# Fitting a nanobody to an arylesterase

How does a binder cover a greasy patch that has charged groups all around it? This site on an arylesterase from a Gammaproteobacteria bacterium mixes leucine, proline, methionine and phenylalanine with aspartates and glutamates. Nonpolar surfaces benefit from burial, whereas charges need water or a polar partner.

Target sequence: MLKKLFIFTLLSTLISCGDTAKLQALDSNATILAFGDSLTYGTGSSRNNAYPAVLQRLTGHNIINAGIPGEISSKGLSRLPGLIHQYQPDLIIICHGANDILRKLDLNQTKHNLQQMIDNARDNNSQVILVGVPEFGLFLDTSPIYEMLAAENNIPIETDALSDILSKNSLKSDHIHPNSKGYQILAEKIELLLQQSGAIAAD

Starting nanobody: QVQLQESGGGLVQPGGSLRLSCAASGSIFSLSYVGWYRQAPGKQREPVAISYPSGITLYAEPVKGRFTISRDNAQNKVYLQMNSLKPEDTAVYYCWLRDRARGASSWGQGTQVTVSS

Every structure and binding outcome here comes from computer prediction, not measurement. Residues are numbered sequentially along each chain, without an antibody numbering scheme. Each mutant carries replacements in the binder and is compared with the parent sequence, the best design so far.

## The nonpolar patch and the loops around it

Q: What happens when p.Leu58Phe in the binder's CDR2 loop joins p.Arg100His and p.Ala101Arg in CDR3?

A: Predicted affinity is much lower. In the parent sequence, Leu58 rests on target Ile145 and Met148, while Arg100 and Ala101 cover target Phe139. The mutant cannot be placed reliably, and this comparison cannot single out a cause.

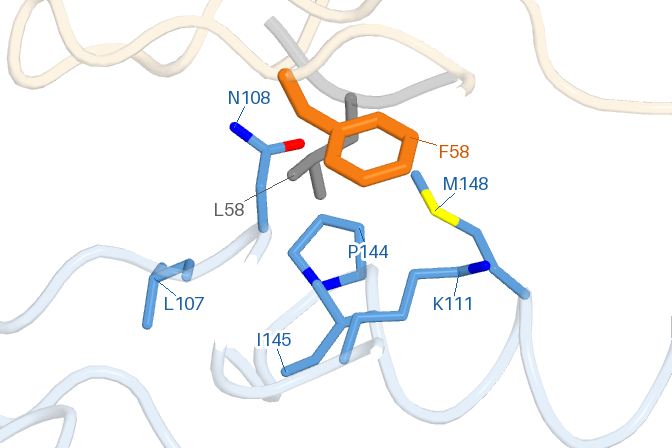
Replacement p.Leu58Phe near target Ile145 and Met148, with the old side chain gray, the new one orange and target residues blue. Dashes in these pictures mark polar contacts in a single prediction; the text goes by what most predictions agree on, which may be fewer bonds.

Q: How does p.Tyr33Asn in CDR1 fare?

A: It is predicted to weaken binding greatly. Tyr33 lies against target Pro144, whereas Asn33 only grazes target Glu135, and the binder shifts. Aromatic rings pair well with proline, so the lost ring probably matters.

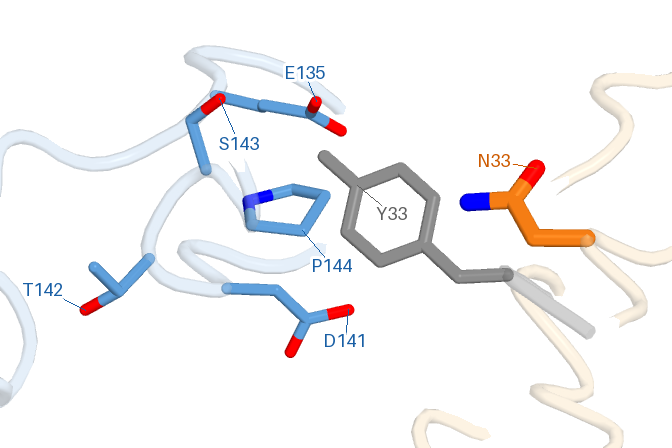
Replacement p.Tyr33Asn near target Glu135 and Pro144.

Q: What do p.Ile50Leu, p.Leu58Phe and p.Tyr59Arg do together in CDR2?

A: The modelled interaction gets much weaker. Ile50 and Leu58 originally share target Met148, while Tyr59 only brushes target Lys111, Met148 and Glu152. No dependable arrangement emerges for the mutant, perhaps because the fit around the methionine is disturbed.

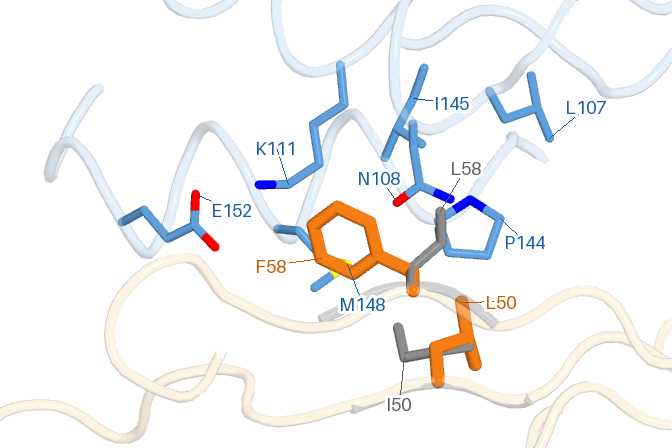
Replacements p.Leu58Phe and p.Ile50Leu, overlaid on the earlier pose near target Pro144, Ile145 and Met148.

Q: What follows from p.Tyr52Asp in CDR2 with p.Arg98Ile and p.Gly103Ala in CDR3?

A: Predicted affinity falls sharply, and the mutant's placement is uncertain. In the parent sequence, Tyr52 contacts target Leu107 and Pro144 and hydrogen-bonds to Glu135 and Ser143. Binder Arg98 forms salt bridges with target Asp141 and Asp160, and Gly103 skims Asp141. Adding an acid and removing a base plausibly suits this acidic surface poorly.

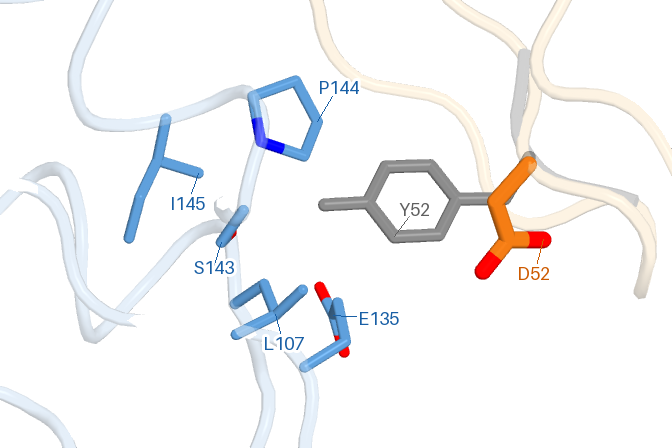
Replacement p.Tyr52Asp near target Leu107, Glu135 and Pro144.

## CDR2 over the target's methionine

Q: What does p.Leu58Phe do alone?

A: It is predicted to weaken binding severely. Leucine's fit against target Ile145 and Met148 gives way to an unresolved complex, suggesting that a rigid ring is the wrong shape here. This replacement could be enough to explain both earlier mutants containing it.

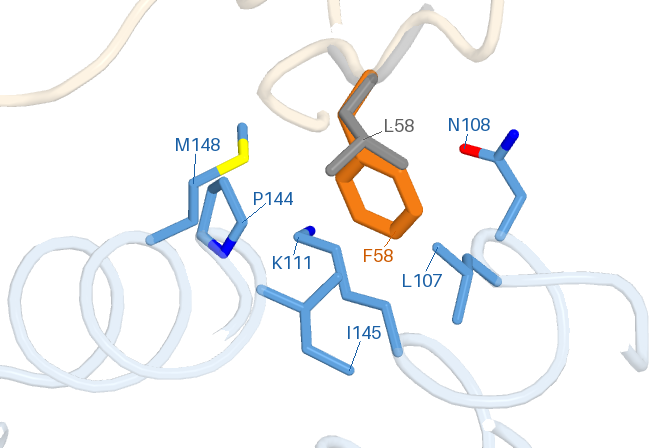
Replacement p.Leu58Phe, overlaid on the earlier pose near target Ile145 and Met148.

Q: How does the interface respond to p.Ile50Trp?

A: The modelled interaction becomes far weaker. Ile50 nestles against target Pro144 and Met148, but the mutant has no trustworthy placement. Tryptophan is probably too bulky for this space.

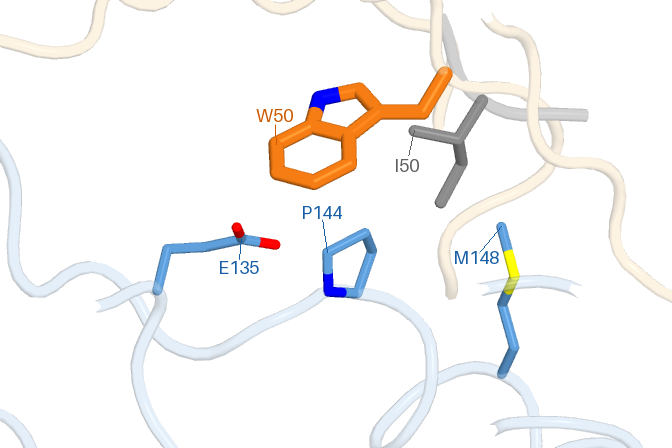
Replacement p.Ile50Trp near target Pro144 and Met148.

Q: What comes of combining p.Leu58Pro, p.Arg98Ile and p.Arg100Leu?

A: Predicted affinity is far lower, and the new contacts cannot be assigned. The mutant gives up Leu58 on target Met148, Arg98 on Asp141 and Arg100 on Phe139. Lost packing, lost charge and proline's backbone constraint could each contribute.

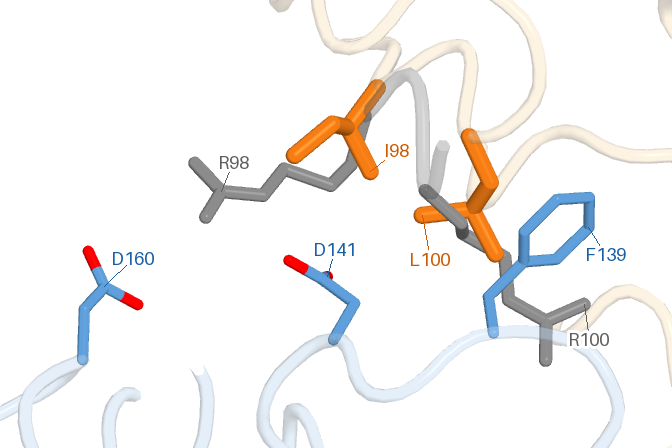
Replacements p.Arg98Ile and p.Arg100Leu, overlaid on the earlier pose near target Phe139, Asp141 and Asp160.

Q: What about p.Ile50Arg?

A: Binding is predicted to weaken greatly, with no reliable complex. Arginine brings length and charge where isoleucine meets target Pro144 and Met148. Together with the tryptophan result, this suggests a need for a compact nonpolar side chain.

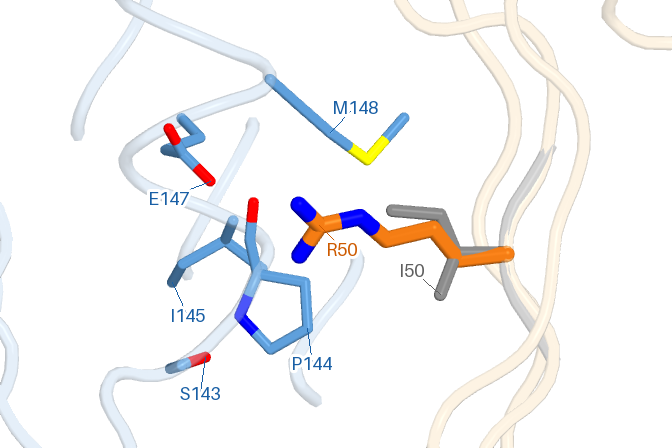
Replacement p.Ile50Arg, overlaid on the earlier pose near target Pro144, Glu147 and Met148.

Q: What is the effect of p.Leu58Gln with p.Arg100Tyr?

A: The modelled interaction is much weaker, and the binder's position is unclear. Glutamine puts a polar amide where leucine meets target Ile145 and Met148, while tyrosine removes a charge beside target Phe139. Either change may be responsible.

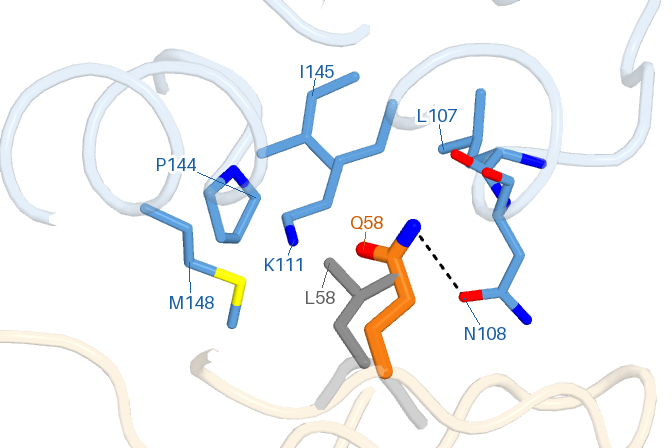
Replacement p.Leu58Gln near target Ile145 and Met148.

## Around target Leu107, Pro144 and Phe139

Q: How do p.Tyr52Phe and p.Ile56Leu in CDR2 fare together?

A: They are predicted to strengthen binding, and both enter the parent sequence. Phe52 keeps a ring against target Leu107 and Pro144 but loses tyrosine's hydrogen bonds to Glu135 and Ser143. Leu56 settles against target Leu107, which Ile56 hardly reaches. Better nonpolar packing may outweigh the lost bonds, though neither replacement is tested alone.

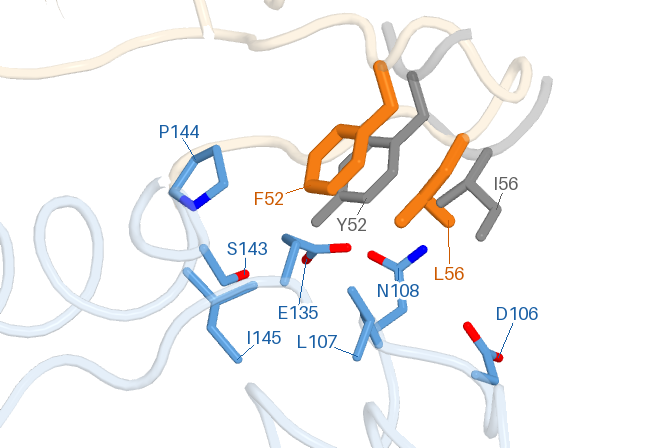
Replacements p.Tyr52Phe and p.Ile56Leu near target Leu107, Glu135 and Pro144.

Q: What happens with p.Tyr33Phe and p.Ala101Trp?

A: Predicted affinity drops steeply. Phe33 retains contact with target Pro144 and adds Glu135 and Asp141, while Trp101, like alanine, meets target Phe139. However, binder Arg98 loses its salt bridge to Asp141. Covering acids without a polar partner may be costly, but the two replacements cannot be separated.

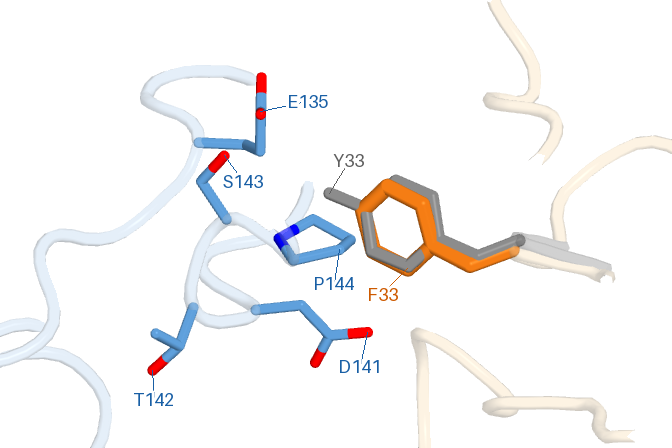
Replacement p.Tyr33Phe near target Glu135, Asp141 and Pro144.

Q: What does p.Arg100Tyr do by itself?

A: The modelled interaction gets far weaker. Arg100 lies along target Phe139, whereas Tyr100 meets Leu138, and the binder moves. Despite some new contacts, binder Tyr33, Pro47 and Ile50 lose target Pro144, Ala151 and Met148, respectively. Arginine apparently helps keep the whole interface aligned.

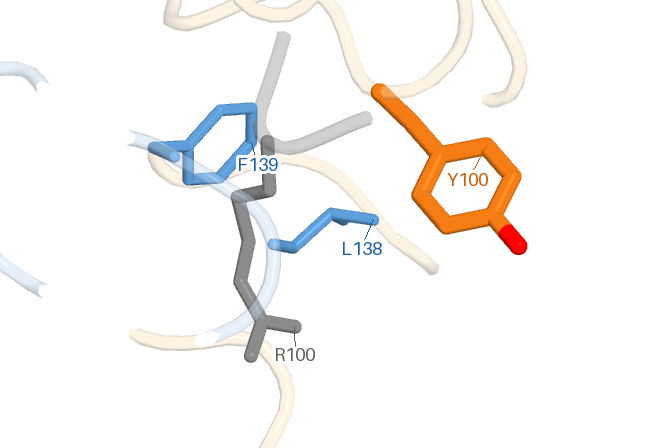
Replacement p.Arg100Tyr near target Leu138 and Phe139, with the old binder overlaid on the new pose.

Q: Where do p.Tyr33Asp, p.Leu58Ala and p.Tyr59Phe lead?

A: They lead to much lower predicted affinity and no dependable complex. The mutant removes the ring from target Pro144 and shortens Leu58, which now contacts target Asn108, Ile145 and Met148. These losses seem likelier causes than changing the lightly engaged Tyr59.

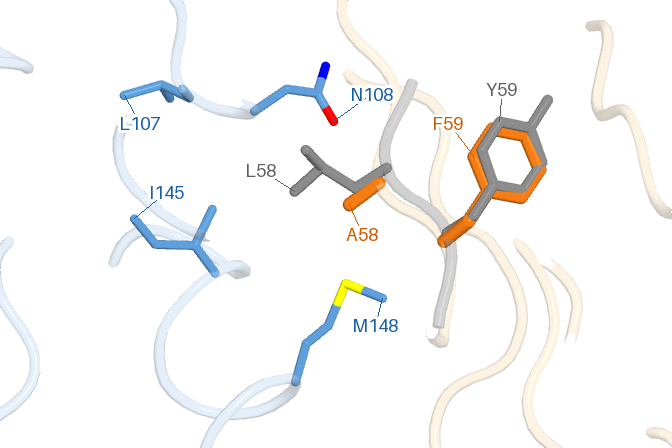
Replacements p.Leu58Ala and p.Tyr59Phe, overlaid on the earlier pose near target Asn108, Ile145 and Met148.

## The acidic rim and the neighboring patch

Q: What is the result of p.Gly103Arg in CDR3?

A: Predicted affinity is higher, and this mutant becomes the parent sequence. Glycine scarcely meets target Asp141, but arginine lies against Asp141 and Ser163 and forms a salt bridge with Asp164. Its length and positive charge appear well matched to this acidic rim.

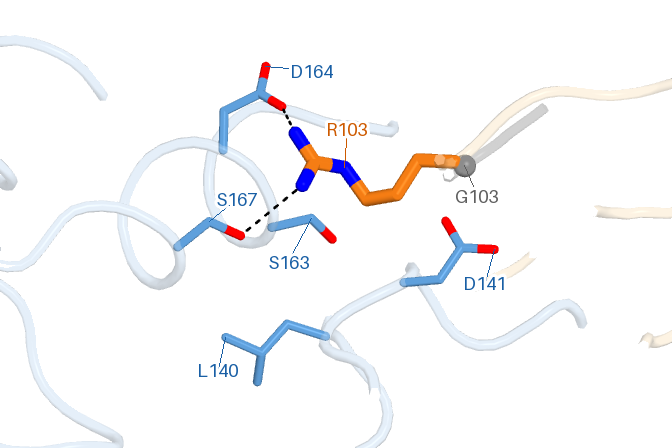
Replacement p.Gly103Arg near target Asp141, Ser163 and Asp164.

Q: How does p.Leu58Ile compare?

A: Predicted affinity is essentially unchanged, so leucine stays. Isoleucine keeps target Met148 while trading Asn108 and Ile145 for Leu107 and Lys111, and binder Arg103 gains a hydrogen bond to the backbone of target Ser163. Position 58 seems to tolerate different branching when size and aliphatic character are preserved.

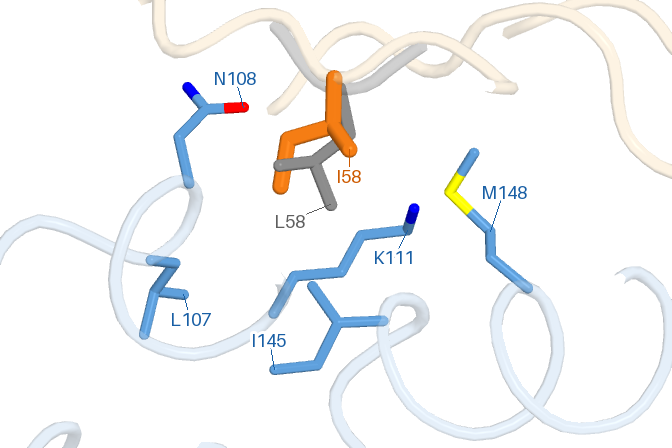
Replacement p.Leu58Ile near target Leu107, Lys111 and Met148.

Q: What do p.Leu31Ile in CDR1, p.Ser54Asp in CDR2 and p.Ala104Arg in CDR3 do together?

A: The modelled interaction gets stronger, and all three are kept. Ile31 rests on target Phe139, whereas Leu31 has no lasting contact, and positions 54 and 104 have none before or after. Elsewhere, target Glu135 gains a hydrogen bond from binder Tyr33 and a salt bridge from Arg100, while binder Arg103 adds a hydrogen bond to target Ser163. The loops may settle differently, but the contacts do not reveal which replacement is responsible.

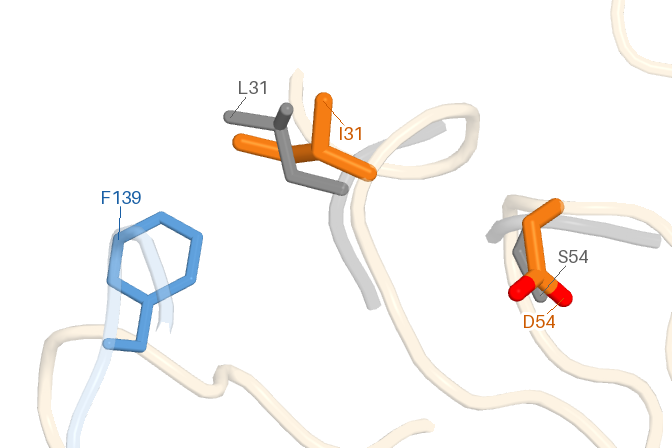
Replacements p.Leu31Ile and p.Ser54Asp, shown with target Phe139.

## The whole interface

The best design carries p.Leu31Ile, p.Tyr52Phe, p.Ser54Asp, p.Ile56Leu, p.Gly103Arg and p.Ala104Arg. Its interface is modelled with confidence, and its predicted affinity is far higher than that of the starting nanobody.

Final sequence: QVQLQESGGGLVQPGGSLRLSCAASGSIFSISYVGWYRQAPGKQREPVAISFPDGLTLYAEPVKGRFTISRDNAQNKVYLQMNSLKPEDTAVYYCWLRDRARRRSSWGQGTQVTVSS

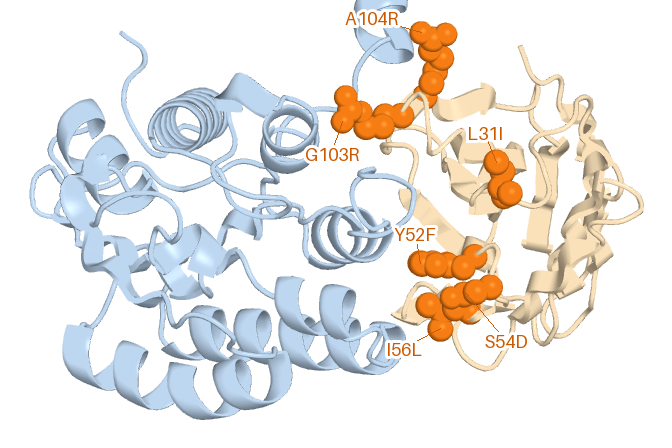
The final complex, with the target pale blue, the binder pale orange and side chains that differ from the start as orange spheres.

The predictions favor closely fitted nonpolar side chains over target Leu107, Pro144, Ile145 and Met148. In the binder, that means isoleucine at 50, leucine or isoleucine at 58, and the pairing of Phe52 with Leu56, supported by framework Pro47. Binder Tyr33 serves both chemistries of the site, offering a ring to target Pro144 and a hydrogen bond to Glu135.

Around that patch, they favor binder arginines at 98, 100 and 103, paired with target Asp141, Glu135 and Asp164, respectively, although position 98 is never changed alone. Binder Ile31, Arg100 and Ala101 cover target Phe139.

They disfavor bulk or charge at binder position 50, phenylalanine at 58, a small polar residue at 33 and tyrosine at 100. Combined replacements also suggest, less certainly, avoiding small or polar side chains at 58 and an acid at 52.